# Substitutions in a minibinder against 2-C-methyl-D-erythritol 2,4-cyclodiphosphate synthase

The surface covered by this binder was a largely helical patch, with valine, proline and tyrosine side chains bordered by charged residues and loops. It belonged to the bacterial enzyme 2-C-methyl-D-erythritol 2,4-cyclodiphosphate synthase.

Target sequence: MFDTIGQIEGNIGFGYDIHQLVPTRKLIIGGVEIDYHLGALAHSDGDVLIHALIDAILTGIGSLDIGSHFPDTDKKYAGIDSTILLSEVMTICNDKGYKINNVSITVILEEPKLQDYIPVMKVKLANLLKIKTSDIGIAAKTNEKLGLVGNSKAIIAFVAVSLNKTTD

Starting 70-residue minibinder: SEREREYQRIKMELANAIEDMDGERIMRIMEENKDNEDLLSIFKEIEDAADHDSPQFKLFDSLRRRFLAQ

Folding the sequences together gives this model.
């Protein structure tokens, strides 16, 4: 039997998101509450990782972006847990005949250190995406004290996904 | 809620101990939380997400089986 090792046979999606950090909000990243005195200002729960992941998936399957699927003007989404949005996106992804292969994530914030949260983020994301923790990479970086992120005014996430069309 | 925070705490502690391959800490976390009604659900969530061929999962699985047998 022969396979196509070494060829890209699917779609690549890329997502980006940024949120302001404010004292009145909880910090939720990758579906996990982070112990910190600042959190993301957003219509939803402000999960910058999941929002960037949603955009990566939606663009990877040639769909509209997160704002088109989940408008800020719709009260239904006010304060919503972003993992619920991701679950809806996974339904759209699967209905179009795609599945996730692997995910590469970079989160940029000055504080707090995310190292101890990364394994549990991977567990949660793997179950939501129907993949394994070994298929998910999460890097946390500072912005070297530069700019809005470097002054703890914002948090950024970048996400790349690879997807394949299922043959079912 | 306090139940959801406790669930996340236990899951985070287990996930970190498993990643570190720290068998003594894995057993301690399981024993300290043996009366928590969500512990089996946490085990299942970790198992469903894991690469079952990984040394991390194999260590966890062997210790979980020992823990559940007592």
């Amino acid at each position: 039997m022969f396979d196509t090792i070494g060829q890209i046979e699917g779609n690549i999606g890329f997502g980006y998101d940024i949120h302001q950090l404010v004292p009145t909000r909880k910090l939720i990243i990758g579906g996990v509450e982070i112990d910190y005195h600042l959190g993301a200002l957003a219509h939803s729960d402000g999960d910058v990782l999941i929002h960037a992941l949603i955009d990566a998936i939606l663009t990877g399957i040639g769909s509209l972006d997160i704002g088109s699927h989940f408008p800020d003007t719709d009260k239904k989404y006010a304060g919503i847990d972003s993992t619920i949005l991701l679950s809806e996106v996974m339904t759209i992804c699967n209905d179009k005949g795609y599945k996730i292969n692997n995910v590469s994530i970079t989160v940029i914030l000055e504080e707090p250190k995310l190292q101890d949260y990364i394994p549990v983020m991977k567990v949660k994301l793997a179950n939501l995406l129907k993949i394994k923790t070994s298929d998910i990479g999460i890097a946390a970086k500072t912005n070297e004290k530069l700019g809005l992120v470097g002054n703890s005014k914002a948090i950024i996430a970048f996400v790349a996904v690879s997807l394949n069309k299922t043959t079912d | 809620s306090e139940r959801e925070r406790e669930y996340q705490r236990i899951k985070m502690e287990l996930a970190n101990a498993i990643e570190d391959m720290d068998g003594e800490r894995i057993m301690r976390i399981m024993e300290e939380n043996k009366d928590n009604e969500d512990l089996l659900s946490i085990f299942k969530e970790i198992e469903d997400a894991a690469d079952h061929d990984s040394p991390q999962f194999k260590l966890f699985d062997s210790l979980r089986r020992r823990f559940l047998a007592q």

The binder met the target through helices 1 and 3. Each round made substitutions in the working design, the best binder so far, and was judged against it. All structures and binding effects were computed rather than measured, and may be mistaken.

## Round 1: E45Y/D51G

Binder Glu45, in helix 3, lay against target Val123 and hydrogen-bonded through its backbone to Asn127; binder loop residue Asp51 grazed target Lys132 and Ser134. The pair was predicted to be strongly deleterious, leaving no reliable binding pose. Tyrosine may have crowded the interface, or glycine loosened the loop.

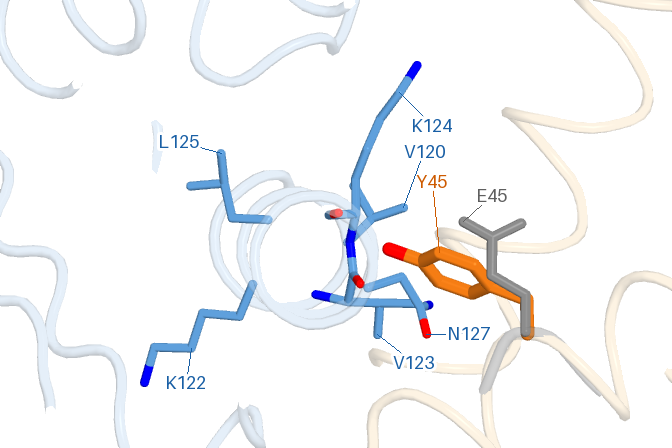
E45Y overlaid on the earlier pose, with the old side chain gray, the new one orange and target residues, including Val123 and Asn127, blue. Throughout, dashed lines are the polar contacts of just the one model drawn; the text counts only contacts that most of the models share.

## Round 2: N16G/E45N

In helix 1, binder Asn16 touched target Asp116 and hydrogen-bonded to its backbone, while binder Glu45 contacted target Val123 and Asn127. The variant came out far behind in the prediction, its placement uncertain. Glycine lacks a bonding side chain and destabilizes helices, which may have contributed.

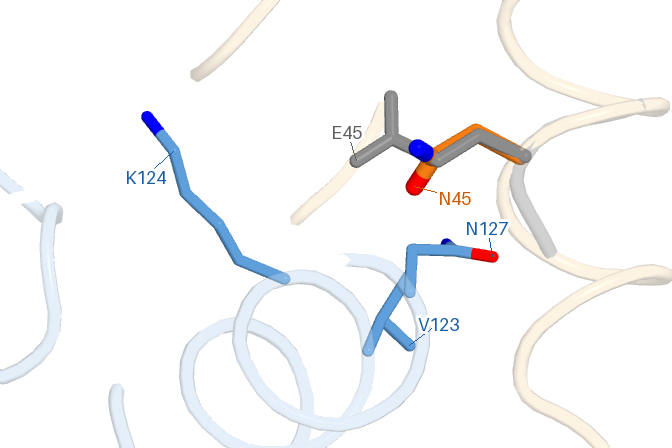
E45N on the earlier pose, near target Val123, Lys124 and Asn127.

## Round 3: A15K/E45R

Long, positive side chains replaced binder Ala15, in helix 1 against target Pro119 and Val120, and binder Glu45, beside target Val123. The modelled interaction got much weaker, with no dependable pose. Lysine perhaps lacked room, or arginine was repelled by target Lys124.

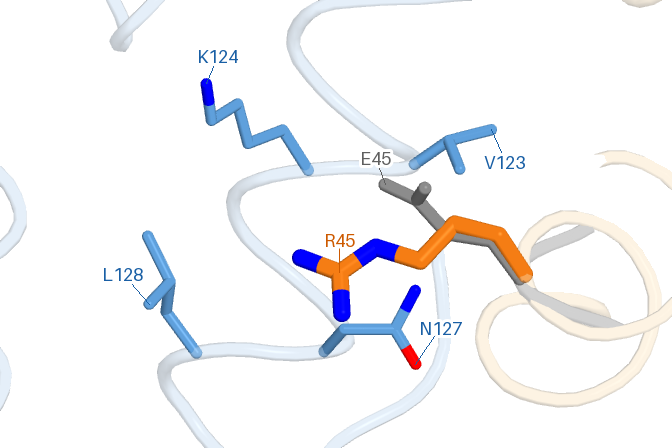
E45R on the earlier pose, beside target Val123, Lys124 and Asn127.

## Round 4: M21L/E37P

Binder loop residues Met21 and Glu37 had no consistent contact with the target. Replacing them was predicted to be highly deleterious, and no clear pose emerged. Contacts did not explain this; altered loops might have shifted the helices.

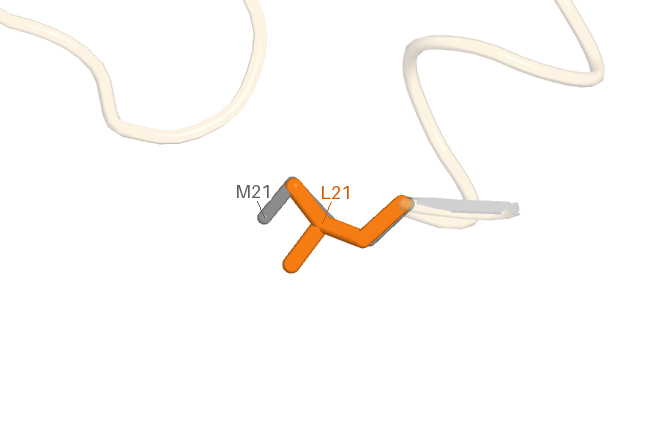
M21L on the earlier pose, with no target residue close enough to draw.

## Round 5: A49P/A50G

Binder Ala49, ending helix 3, touched target Val123 and shared a backbone-to-backbone hydrogen bond with Thr133; binder Ala50 brushed target Lys132 and Thr133. The pair came out far behind in the prediction, without a reliable placement. Proline lacks an amide hydrogen and glycine is flexible, so either could have disturbed the backbone pairing.

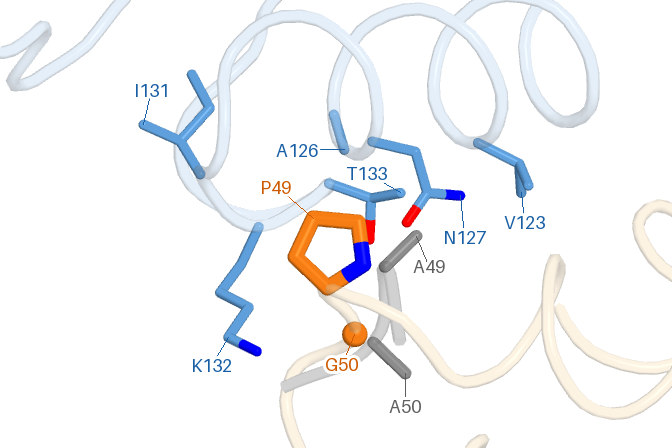
A49P/A50G on the earlier pose, near target Val123, Lys132 and Thr133.

## Round 6: N16I/A49I

Isoleucine replaced binder Asn16 and Ala49, hydrogen-bond partners of target Asp116 and Thr133, respectively. The modelled interaction weakened greatly, and the pose became doubtful. Losing asparagine's bond and crowding the small alanine site were both plausible causes.

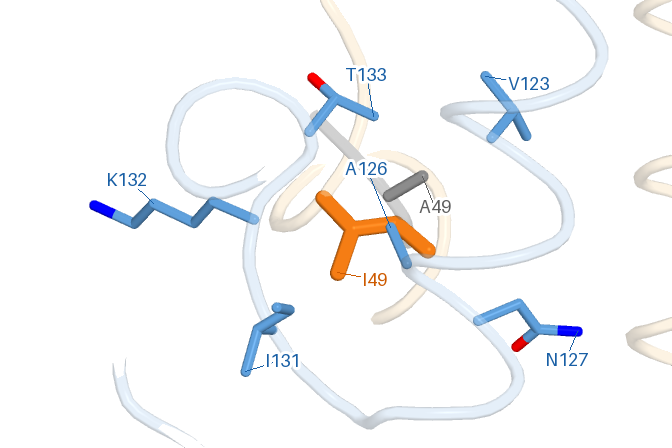
A49I with target Val123, Ala126 and Thr133.

## Round 7: M12R/A15V

In binder helix 1, Met12 rested on target Tyr117 and Val120, and nearby Ala15 on target Pro119 and Val120. This pair was predicted to be strongly deleterious and gave no trustworthy pose. Arginine's charge may have suited the nonpolar patch poorly, or valine been too wide.

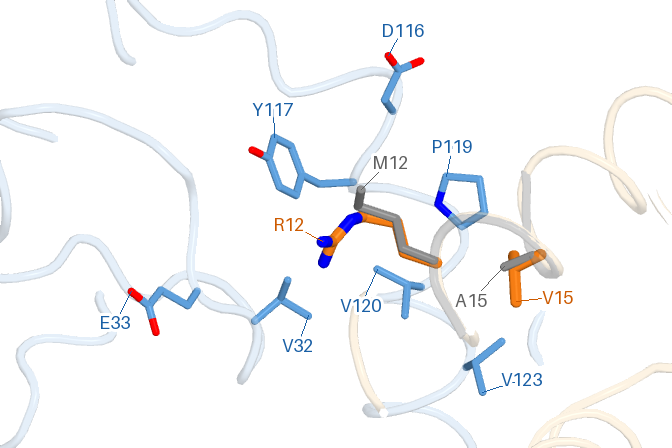
M12R/A15V on the earlier pose, against target Tyr117, Pro119 and Val120.

## Round 8: R5E/D51V

Binder Arg5, in helix 1, sat near the similarly charged target Lys26, while binder Asp51 skimmed target Lys132 and Ser134. In the prediction, the variant came out far behind and could not be placed reliably. Charge reversal might have relieved repulsion, so the original contacts offered little explanation.

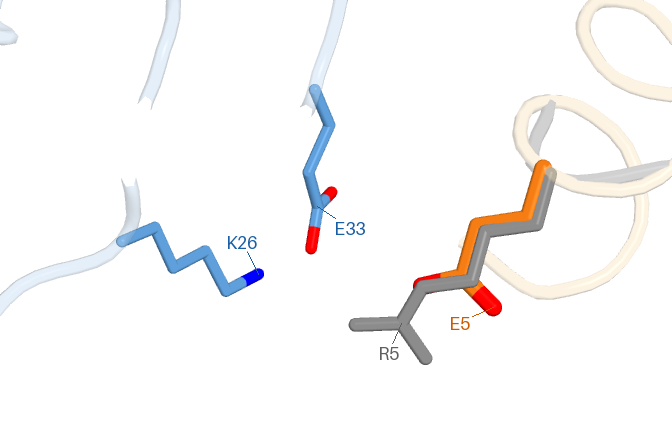
R5E on the earlier pose, near target Lys26 and Glu33.

## Round 9: E19S/A49N

Binder Glu19, in helix 1, leaned on target Pro119, and binder Ala49 met target Val123 and Thr133. The modelled interaction became much weaker, with no settled pose. Serine may have fallen short of the proline, or asparagine overfilled alanine's space.

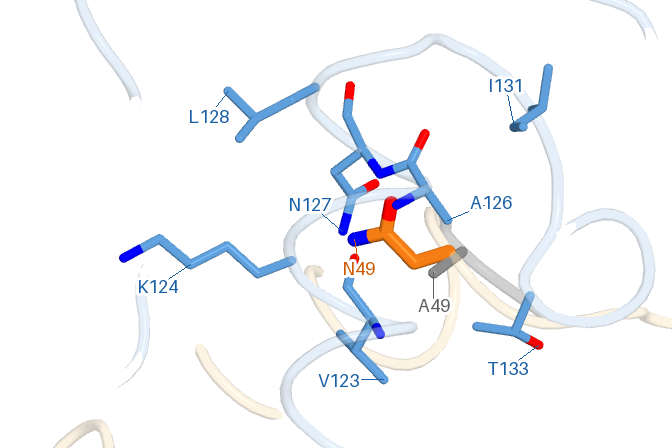
A49N on the earlier pose, beside target Val123, Ala126 and Thr133.

## Round 10: K11R/E19A

Binder Lys11 and Glu19, both in helix 1, touched target Val120 and Pro119, respectively. Their substitution was predicted to be highly deleterious, leaving the pose unresolved. Arginine's broad charged tip or alanine's short reach may have spoiled the packing. The starting sequence remained the working design.

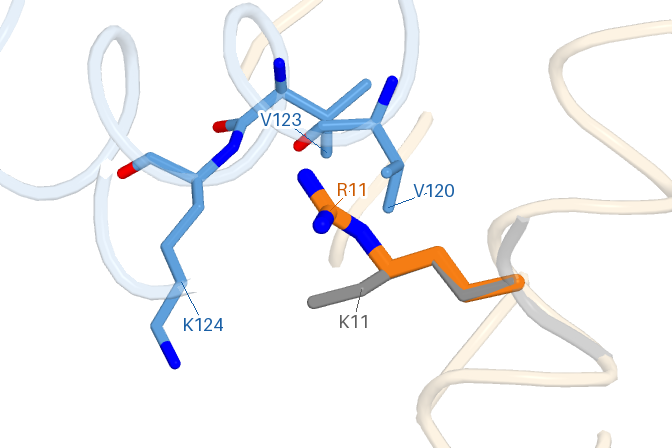
K11R on the earlier pose, near target Val120, Val123 and Lys124.

## Round 11: M12I/N36F

Binder Met12 covered target Tyr117 and Val120, whereas binder loop residue Asn36 made no lasting contact. The pair came out ahead in the prediction and entered the working design. Ile12 kept the same partners, and Phe36 gained none. The more rigid isoleucine may have fitted better, but neither substitution was tested alone.

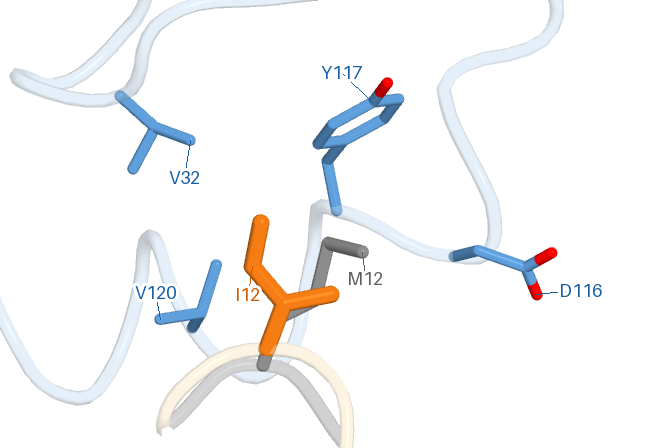
M12I with target Tyr117 and Val120.

## Round 12: A15K/D48S

Binder Ala15 sat against target Pro119 and Val120, and the backbone of binder Asp48, in helix 3, hydrogen-bonded to target Lys132. The modelled interaction got far weaker, with no credible pose. As in round 3, lysine may have been too large, though its effect was not isolated.

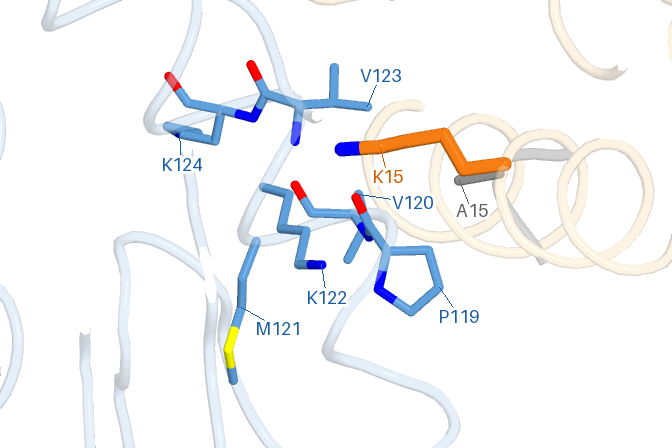
A15K on the earlier pose, against target Pro119, Val120 and Val123.

## Round 13: I12R/E45Q

Binder Ile12 contacted target Tyr117 and Val120; binder Glu45 met target Val123 and Asn127. The substitutions were predicted to be strongly deleterious, and placement was uncertain. Putting a charge on the nonpolar patch was again a possible cause, as was removing glutamate's charge near target Lys124.

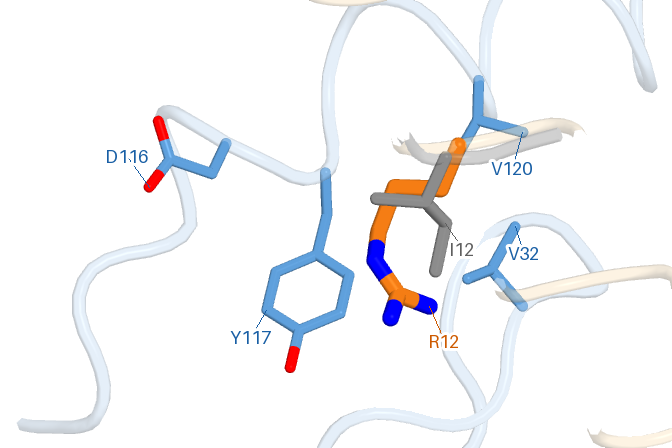
I12R on the earlier pose, beside target Tyr117 and Val120.

## Round 14: Y7R/I29V

Neither binder Tyr7, in helix 1, nor Ile29, in helix 2, consistently touched the target. The pair was predicted to be beneficial and was carried forward. The new residues made no regular contact either, leaving the gain unexplained.

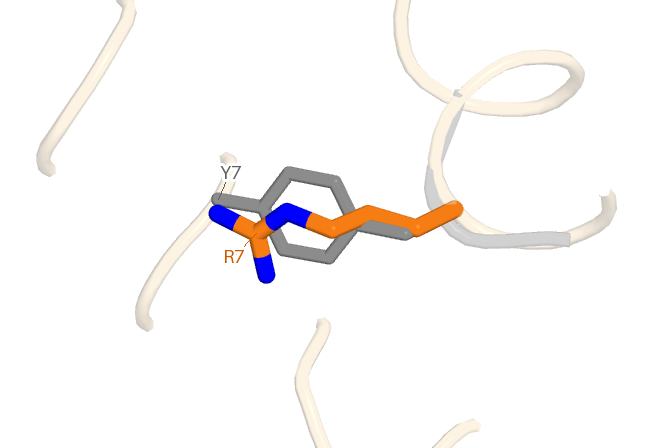
Y7R, with no target residue near enough to show.

## Round 15: E6R/E24D

Binder Glu6 and Glu24, in helices 1 and 2, lacked stable target contacts. Changing them was predicted to be roughly neutral, and the working design stood. Neither replacement engaged the target, and binder Lys11 lost its contact with target Val120 at little apparent cost.

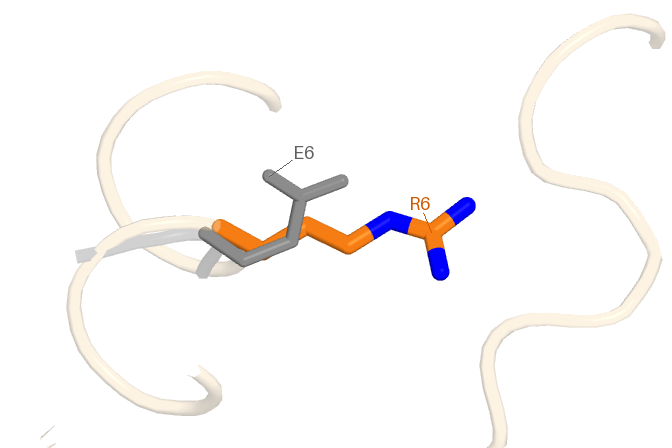
E6R, with no target residue within drawing range.

## Round 16: I12V/A15T

Binder Ile12 and Ala15 shared target Val120 and also touched target Tyr117 and Pro119, respectively. The variant came out far behind in the prediction, lacking a dependable pose. Valine may have left a gap, or the larger, polar threonine prevented close approach.

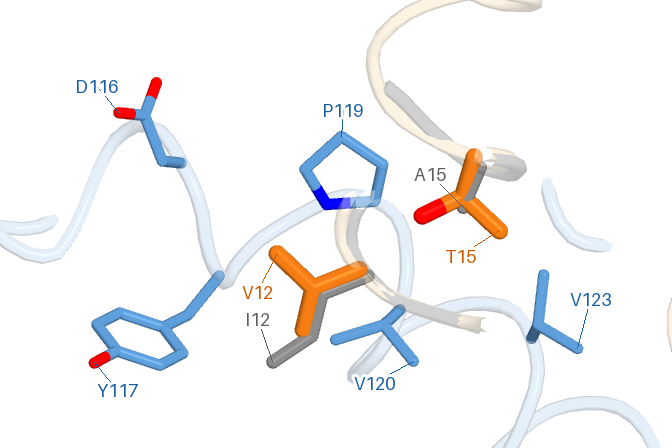
I12V/A15T with target Tyr117, Pro119 and Val120.

## Round 17: Q8M/D48E

Binder Gln8, in helix 1, lay against target Val32 and Glu33, hydrogen-bonding to the latter's backbone; binder Asp48 bonded through its own backbone to target Lys132. The modelled interaction weakened sharply. Glu48 preserved its bond, but Met8 retained only the Val32 contact. Losing glutamine's hold on the target loop was the likelier cause, though it was not tested separately.

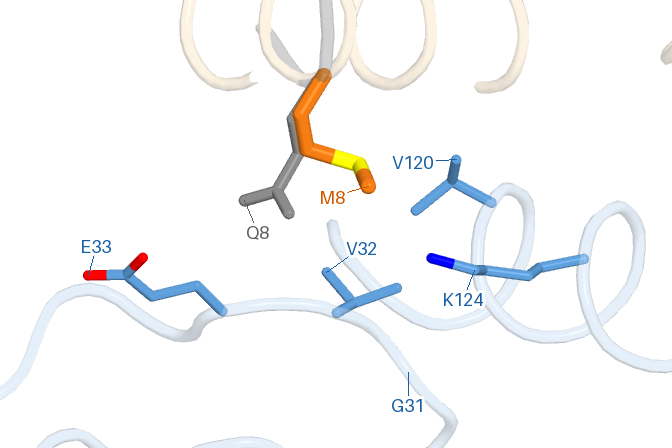
Q8M with target Gly31, Val32 and Glu33.

## Round 18: K11L

Binder Lys11 rested against target Val120. Leucine there was predicted to be strongly beneficial and joined the working design. It kept the Val120 contact; elsewhere, binder Glu45 gained a salt bridge with target Lys124, and binder Arg7 came near that lysine's like charge. Leucine probably suited the nonpolar valine better, and removing a positive charge may have let Lys124 pair with the glutamate.

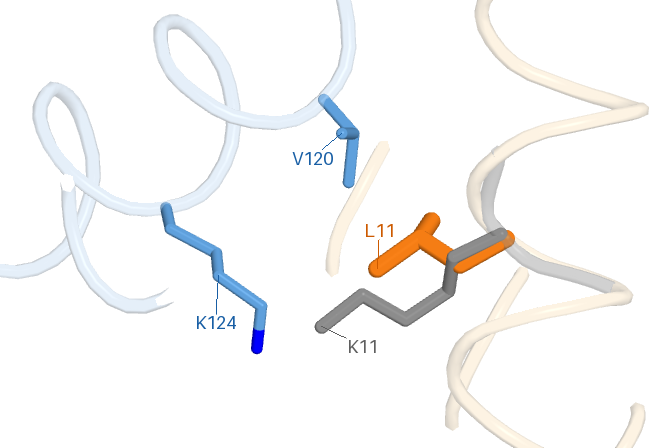
K11L with target Val120 and Lys124.

## Round 19: N16I

Binder Asn16 touched target Asp116 and hydrogen-bonded to its backbone. Isoleucine came out behind in the prediction and was not kept. It still touched Asp116 but lost the bond, suggesting that packing alone could not replace the amide.

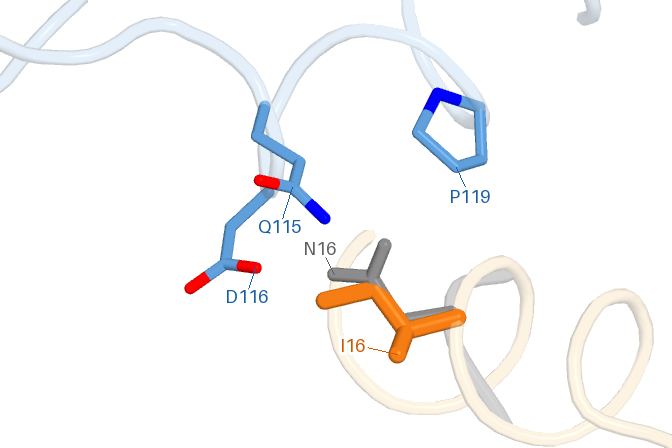
N16I with target Gln115, Asp116 and Pro119.

## The final design and the target's preferences

The best design came from round 18 and carried Y7R/K11L/M12I/I29V/N36F. It came out far ahead of the start in the prediction, with a confidently modelled interface.

Final sequence: SERERERQRILIELANAIEDMDGERIMRVMEENKDFEDLLSIFKEIEDAADHDSPQFKLFDSLRRRFLAQ

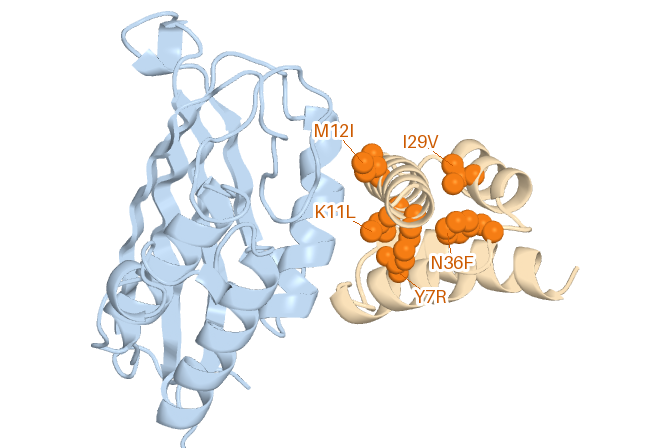
The final complex, with the target pale blue, the binder pale orange and side chains differing from the start as orange spheres.

The predictions favored a nonpolar face on binder helix 1 over target Tyr117, Pro119 and Val120: leucine at position 11, isoleucine at 12 and a small alanine at 15, flanked by Glu19. Only leucine's benefit was isolated.

Around that face, they favored amides able to bond to the target backbone, with binder Gln8 reaching target Glu33 and binder Asn16 reaching target Asp116. On helix 3, binder Glu45 and Ala49 lay on target Val123, the glutamate pairing with target Lys124 and the alanine's backbone with target Thr133. Binder Arg5 added a salt bridge to target Glu33.

The predictions disfavored a nonpolar replacement for binder Asn16. With less certainty, because the substitutions came in pairs, they also argued against losing the amide at 8, placing arginine or valine at 12, shortening Glu19, replacing Glu45, or exceeding alanine's size at 15 or 49.